Biochemist: What is the target, and where does the binder sit?

Structural biologist: It is a PAS domain-containing protein from Rhodospirillales, possibly just one domain of it. The site spans a helical surface and a neighbouring strand.

Biochemist: The target sequence is: MSGFDADAFAAQIRHPVLRRMFAYWRDKAGARNMPTRADLDPIDFPYALGYVMLVEVERAPLRFRFRLYGSALVKYFADGDYTGKYADQLLPPDYAPFVVAAYTTAVEGGVPRHAQREMVIDRQILNYDVLTLPLAHVRNPDEIAMLLVVMIPAPSMPVL

The starting 93-residue minibinder is: NLKSSNGDPVFLKKLSDSDSEDSNYYTYSVSLRVNGKLISVDFLLKKGKLSFQKDYSGAKSVKVSQEDDEVIIDITDEDGDKITIILDEDDLQ

Predicted starting complex, target first:
């Protein structure tokens, strides 16, 4: 996307693990707008593995399926491992539509996104930094086939 | 025509699709530029009531609250300056 300023985007990422993940994704993209899933090797980002989700983008209709759900994230959510399940099946019920909207926005925008996420689970405030990185279809470089999502507890408040 | 307490133009987008409206959830995205830097806030209403879920970027902190039919977004930008956005019932249609 010609309007995306990668340097300005990187400057907004406060968590050092997420900055490193964005730099890796950017390096693997090279001259392209985004890399494919095949360009990425999990052995290159062991510092983030437990916090990574790979989200497959299904179309007609648009749905988001977890192909990988990081083990650290499983540990922190009461409902366990969402691998193989859809984002619209996430709990609690008001979290699913929020996540579906976030992934939809990422697919429609076609550029990396970063956010500080606040949520309340079991009367506790949880804070995460979230990085969402599009991955291109292997044959259609303008089509987003997957989202690489990294969700890490905030540095000063890991979990309450 | 939406503006912050400091007069910055504010852009509001309703992200929910009508096909899923039976669930009674509506996600909104609010954005504005302050000194050339983009600030974004996403939040969710369930049956008109503010949910606890929010995302934000480009700010030091964000508080989203609700009084009656108005959603109030209180932003502390990266320089420490305070910005308020008020969304009334007409804005949220």
């Amino acid at each position: 996307m010609s309007g995306f300023d990668a340097d300005a985007f990187a400057a907004q990422i406060r968590h050092p693990v997420l900055r490193r993940m964005f730099a890796y994704w950017r390096d693997k993209a090279g001259a392209r707008n985004m890399p494919t899933r095949a360009d990425l090797d999990p052995i290159d980002f062991p510092y983030a593995l437990g916090y990574v989700m790979l989200v497959e983008v299904e179309r007609a209709p648009l749905r988001f399926r977890f192909r990988l759900y990081g083990s650290a994230l499983v540990k922190y959510f009461a409902d366990g491992d969402y691998t193989g399940k859809y984002a619209d099946q996430l709990l609690p019920p008001d979290y699913a539509p929020f996540v579906v909207a976030a992934y939809t926005t990422a697919v429609e925008g076609g550029v990396p996104r970063h956010a500080q996420r606040e949520m309340v689970i079991d009367r506790q405030i949880l804070n995460y930094d979230v990085l969402t990185l599009p991955l291109a279809h292997v044959r259609n470089p303008d089509e987003i086939a997957m989202l690489l999502v990294v969700m890490i507890p905030a540095p000063s408040m890991p979990v309450l | 025509n939406l503006k912050s307490s400091n007069g910055d133009p504010v852009f509001l987008k309703k992200l929910s699709d009508s096909d899923s409206e039976d669930s009674n959830y509506y996600t909104y995205s609010v954005s504005l530029r302050v000194n050339g830097k983009l600030i974004s806030v996403d939040f969710l209403l369930k049956k008109g009531k503010l949910s606890f879920q929010k995302d934000y970027s480009g700010a030091k902190s964000v508080k989203v609250s609700q009084e009656d039919d108005e959603v109030i977004i209180d932003i502390t930008d990266e320089d420490g300056d305070k910005i308020t956005i008020i969304l009334d019932e007409d804005d949220l249609q």

How do they meet?

Structural biologist: Binder strand 4 pairs with the target backbone at Q116 and E118, while strands 2 and 3 cover the helix around target F98. All structures and outcomes here are computed predictions, not measurements.

Biochemist: Call the best design so far the parent. Binder S57, on strand 4, grazes target H114, A115 and Q116. Is complex formation favoured or disfavoured by S57F?

Structural biologist: Strongly disfavoured, in the prediction. F57 only brushes target Q12 and H114, and the binder shifts, losing contacts at target D94, Y95 and P97. The ring probably cannot fit the original arrangement.

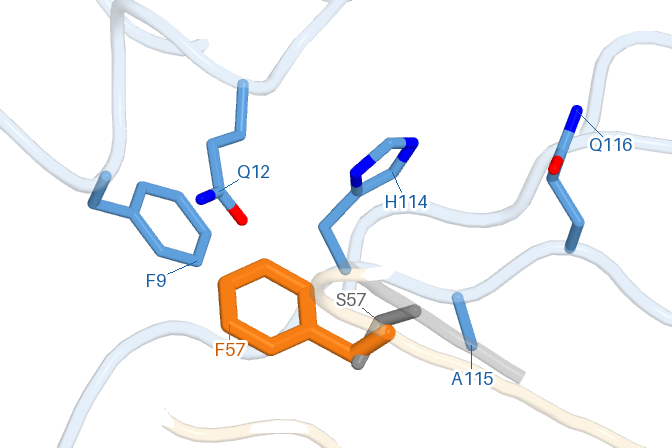
S57F near target Q12, H114, A115 and Q116, with the old side chain gray, the new one orange and target residues blue. Only one of the repeated predictions is pictured each time, with dashes for its possible hydrogen bonds; the text goes by what most predictions agree on, which may be fewer bonds.

Biochemist: Binder L38, on strand 3, just reaches target Q12. Does the L38I variant bind less or more avidly than the parent?

Structural biologist: About equally avidly, as modelled, so the parent stays. I38 has no lasting target contact, which suggests a peripheral position.

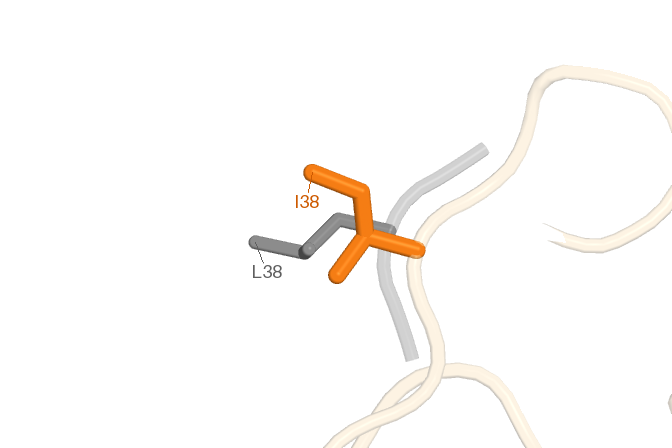
L38I, with no target residue close enough to be drawn.

Biochemist: Binder K13 has no stable target contact, while Y25 lies against target D94 and P97. Would K13Y/Y25K make binding worse or better?

Structural biologist: Much worse, by prediction, and the binder cannot be placed reliably. Losing the aromatic cover over target P97 is a plausible cause, but neither substitution appears alone.

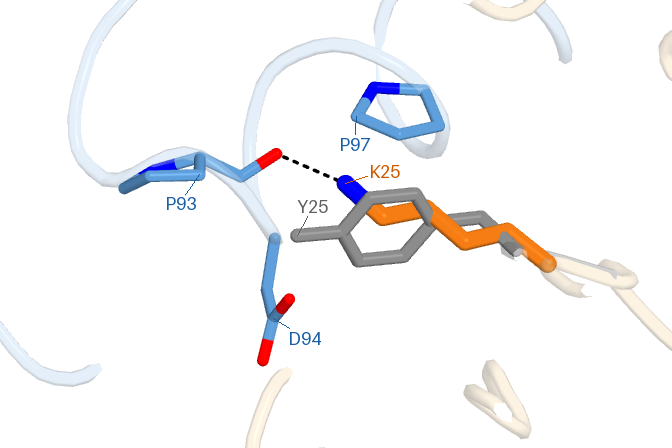
Y25K beside target P93, D94 and P97.

Biochemist: Binder D55, on strand 4, touches target F98, A115 and R117, forming a salt bridge with the arginine. Does D55T favour or disfavour the complex?

Structural biologist: It is predicted to disfavour it heavily. T55 still touches and hydrogen-bonds to R117, but loses the salt bridge and the packing against F98 and A115. A neutral, branched side chain seems a poor replacement for that carboxylate.

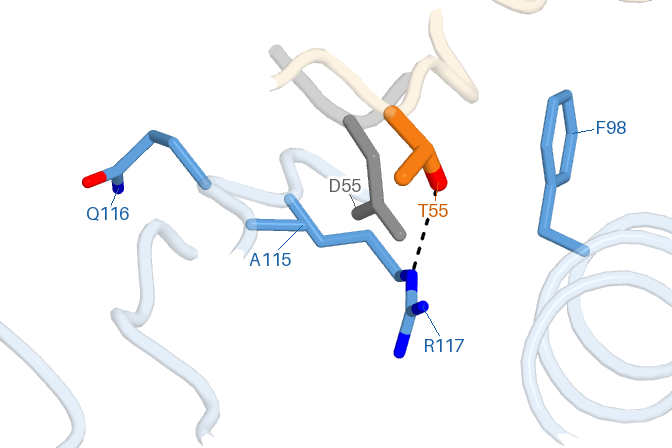
D55T with target F98, A115, Q116 and R117.

Biochemist: Binder L15, in a loop, skims target T105. Does L15S bind less or more avidly?

Structural biologist: Less avidly, the prediction says. S15 makes no persistent target contact. So faint an original contact hardly explains the loss, though leucine may support the loop.

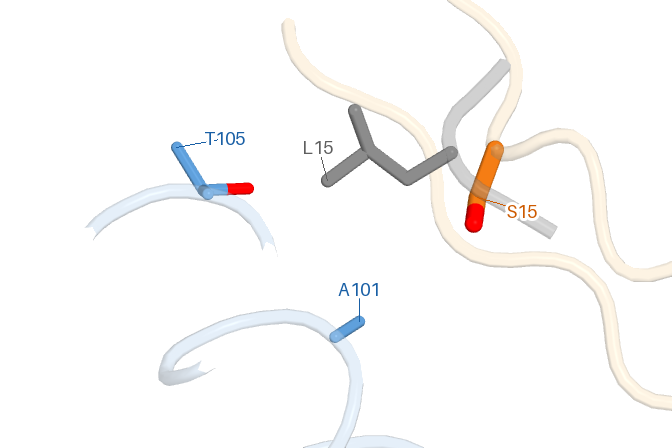
L15S near target A101 and T105.

Biochemist: Binder L44, on strand 3, rests on target P97 and F98. Binder K54 meets target E118 through packing, a backbone hydrogen bond and a salt bridge. Would L44F/K54R be worse or better?

Structural biologist: Worse, in computed binding. F44 trades P97 for target D94, and R54 loses the salt bridge while keeping the other contacts. Binder K46 now forms a salt bridge with D94, as Y25 and S51 lose hold of it. The ring may crowd this patch, but the two effects cannot be separated.

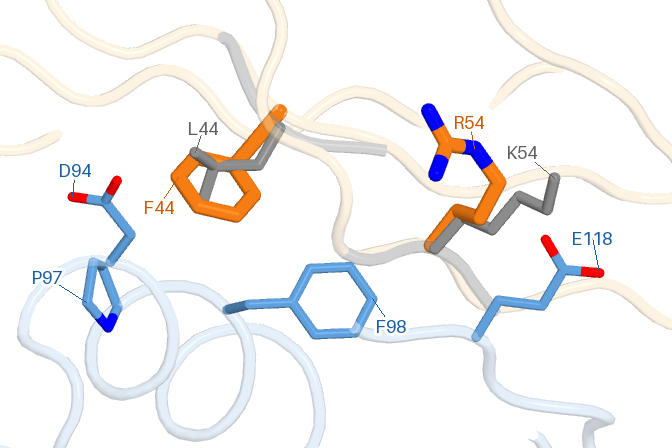
L44F/K54R with target D94, P97, F98 and E118.

Biochemist: Does L44Y alone, replacing that leucine over target P97 and F98, favour or disfavour the complex?

Structural biologist: The modelled complex is disfavoured. Y44 lies against target D94 only. Binder K46, Y25 and S51 change contacts as before, and Q53 leaves target Y95. The recurrence suggests that an aromatic ring is too bulky here.

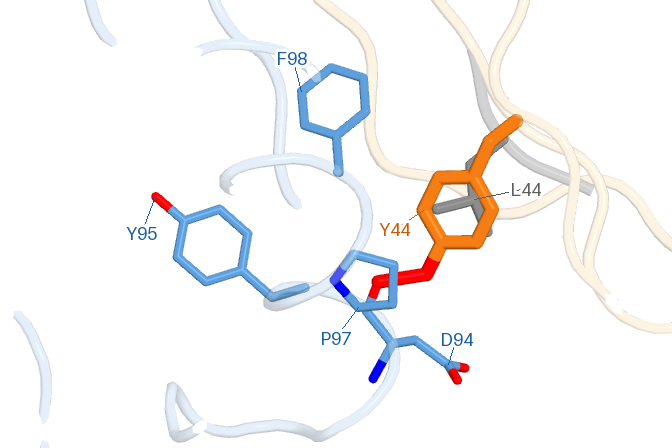
L44Y beside target D94, Y95, P97 and F98.

Biochemist: And with L44K at that same contact, is binding less or more avid?

Structural biologist: Far less avid, by prediction, with no dependable placement of the binder. Although target D94 is nearby, a charge may be costly to bury against P97 and F98.

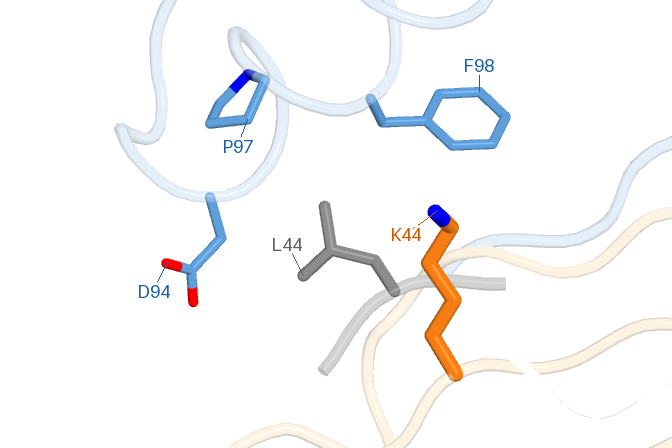
L44K near target D94, P97 and F98.

Biochemist: Binder Y56, on strand 4, leans on target Q116 and pairs with its backbone. Would Y56R make binding worse or better?

Structural biologist: Much worse is the expectation, and no trustworthy arrangement emerges. Arginine could make the same backbone bond, so the tyrosine side chain probably matters.

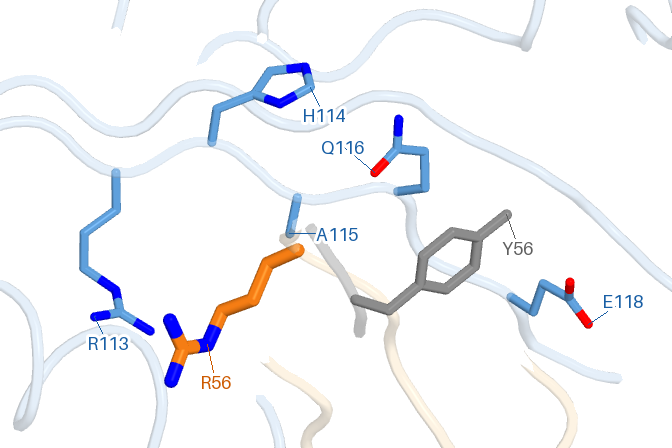
Y56R laid onto the parent's pose, with target R113, H114, A115, Q116 and E118.

Biochemist: Is the complex favoured or disfavoured by K54L, at the binder lysine paired with target E118?

Structural biologist: Favoured, as computed, and this variant becomes the parent. L54 keeps the backbone bond and packing with E118, without the salt bridge. Binder L44 moves from target P97 and F98 to D94. Strand pairing and nonpolar packing may count for more than charge at position 54.

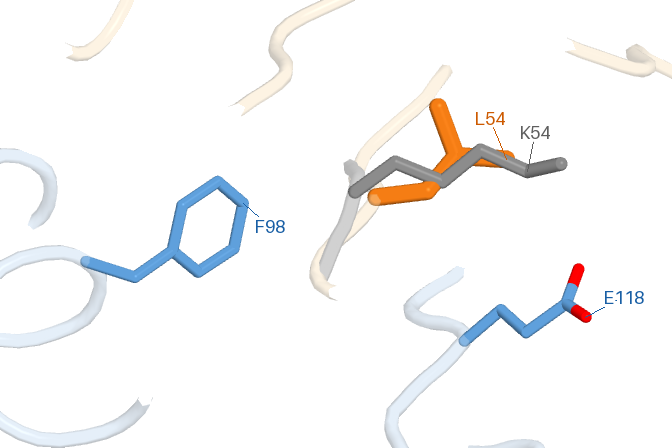
K54L with target F98 and E118.

Biochemist: Back at the binder tyrosine against target Q116, does Y56F bind less or more avidly than this parent?

Structural biologist: Far less avidly, in the prediction, which gives no reliable binding geometry. Only the hydroxyl is removed, so it appears important, though the contacts do not show why.

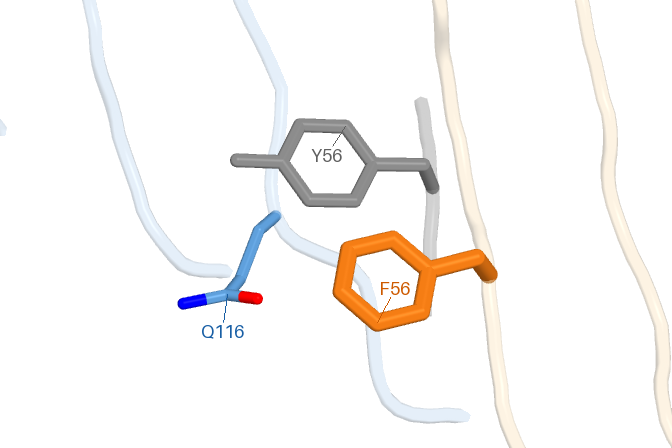
Y56F beside target Q116.

Biochemist: Binder L44 now touches target D94, and loop residue Q53 touches target D94, Y95, F98 and M119. Would L44Q/Q53N be worse or better?

Structural biologist: Better in predicted binding, and both substitutions join K54L in the parent. Q44 hydrogen-bonds to the D94 backbone and packs against D94 and F98. N53 hydrogen-bonds to the backbone and side chain of D94, while still touching Y95 and F98. Binder L15 gains target A101 and Y25 gains target P93, though S51 loses its bond to D94. Neutral amides seem to satisfy the polar groups here without an aromatic's bulk or lysine's charge, but neither can take the credit alone.

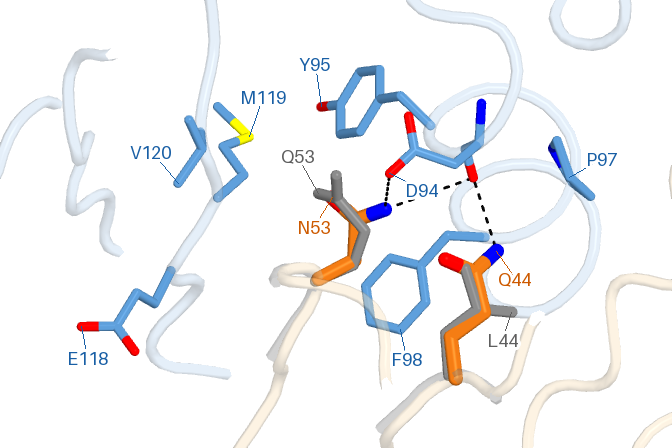
L44Q/Q53N with target D94, Y95, P97, F98 and M119.

Biochemist: Binder D55 still sits against target F98, A115 and R117, while D74, on strand 6, has no regular target contact. Does D55E/D74T favour or disfavour the complex?

Structural biologist: It disfavours the modelled complex. E55 retains the packing and salt bridge, T74 stays out of the interface, and binder S57 gains target A115. From this pair alone, either substitution could be responsible.

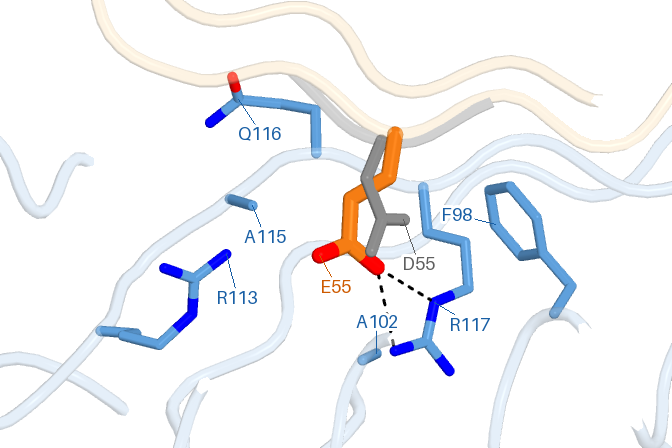
D55E, from D55E/D74T, with target F98, R113, A115 and R117.

Biochemist: Does D55E by itself, at the salt bridge with target R117, bind less or more avidly?

Structural biologist: Less avidly, again as a prediction. The contacts match those of the double variant, so D74T is not needed for the loss. They offer no clear cause, but the extra methylene may strain the fit. Together with D55T, this suggests that both length and charge matter.

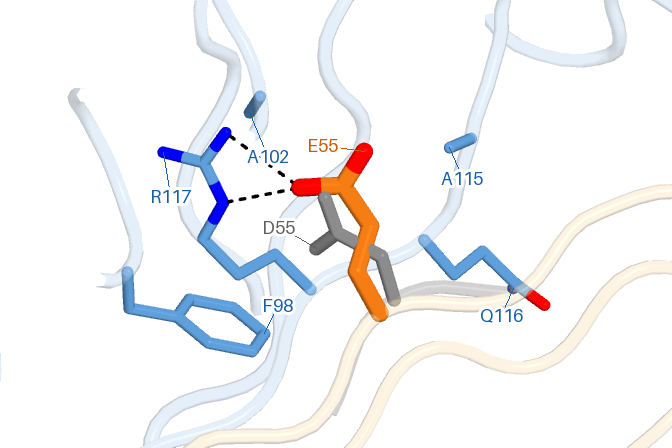
D55E alone, with target F98, A102, A115 and R117.

Biochemist: Binder D42, on strand 3, touches target F98, and loop residue F52 touches target V120. Would D42L/F52R make binding worse or better?

Structural biologist: Neither, as predicted binding is about the same, and the parent stays. L42 covers target F98, A101 and A102. R52 forms a salt bridge with target E118 and touches V120 and I125. Binder S40 gains a hydrogen bond to target R113, but T27 loses target A101, and N53 exchanges target Y95 and the D94 backbone for M119 and the V120 backbone. The gains and losses may cancel.

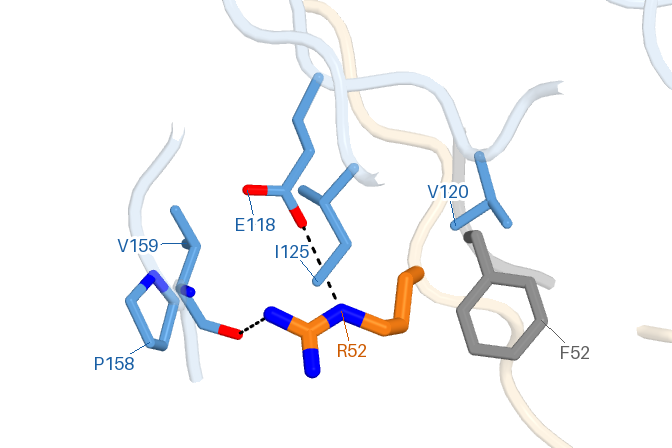
F52R near target E118, V120 and I125.

Biochemist: Which design is best overall?

Structural biologist: The one carrying L44Q/Q53N/K54L, which is predicted to bind far better than the starting design, with a confidently modelled interface. Its sequence is: NLKSSNGDPVFLKKLSDSDSEDSNYYTYSVSLRVNGKLISVDFQLKKGKLSFNLDYSGAKSVKVSQEDDEVIIDITDEDGDKITIILDEDDLQ

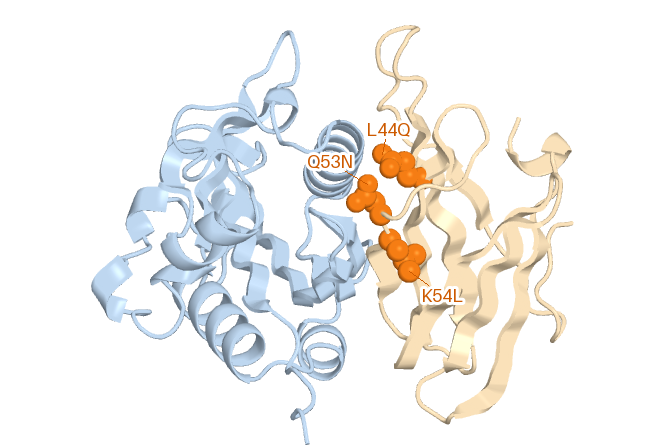
The whole final complex, with the target pale blue, the binder pale orange and the side chains that differ from the start as orange spheres.

Biochemist: What does this target want from a binder?

Structural biologist: The predictions favour a strand paired with target Q116 and E118, carrying leucine at binder position 54, a short acidic aspartate at 55 facing target R117, and tyrosine at 56. Over the helix, they favour the neutral amides Q44 and N53 together around target D94 and F98. Binder Y25 covers target P93, D94 and P97, while L15, T27, D42 and F52 supply further packing.

They argue against aromatics or lysine at binder position 44, phenylalanine at 57 and serine at 15. Even the conservative D55E and Y56F lower predicted binding, and an added salt bridge is no guarantee of a gain.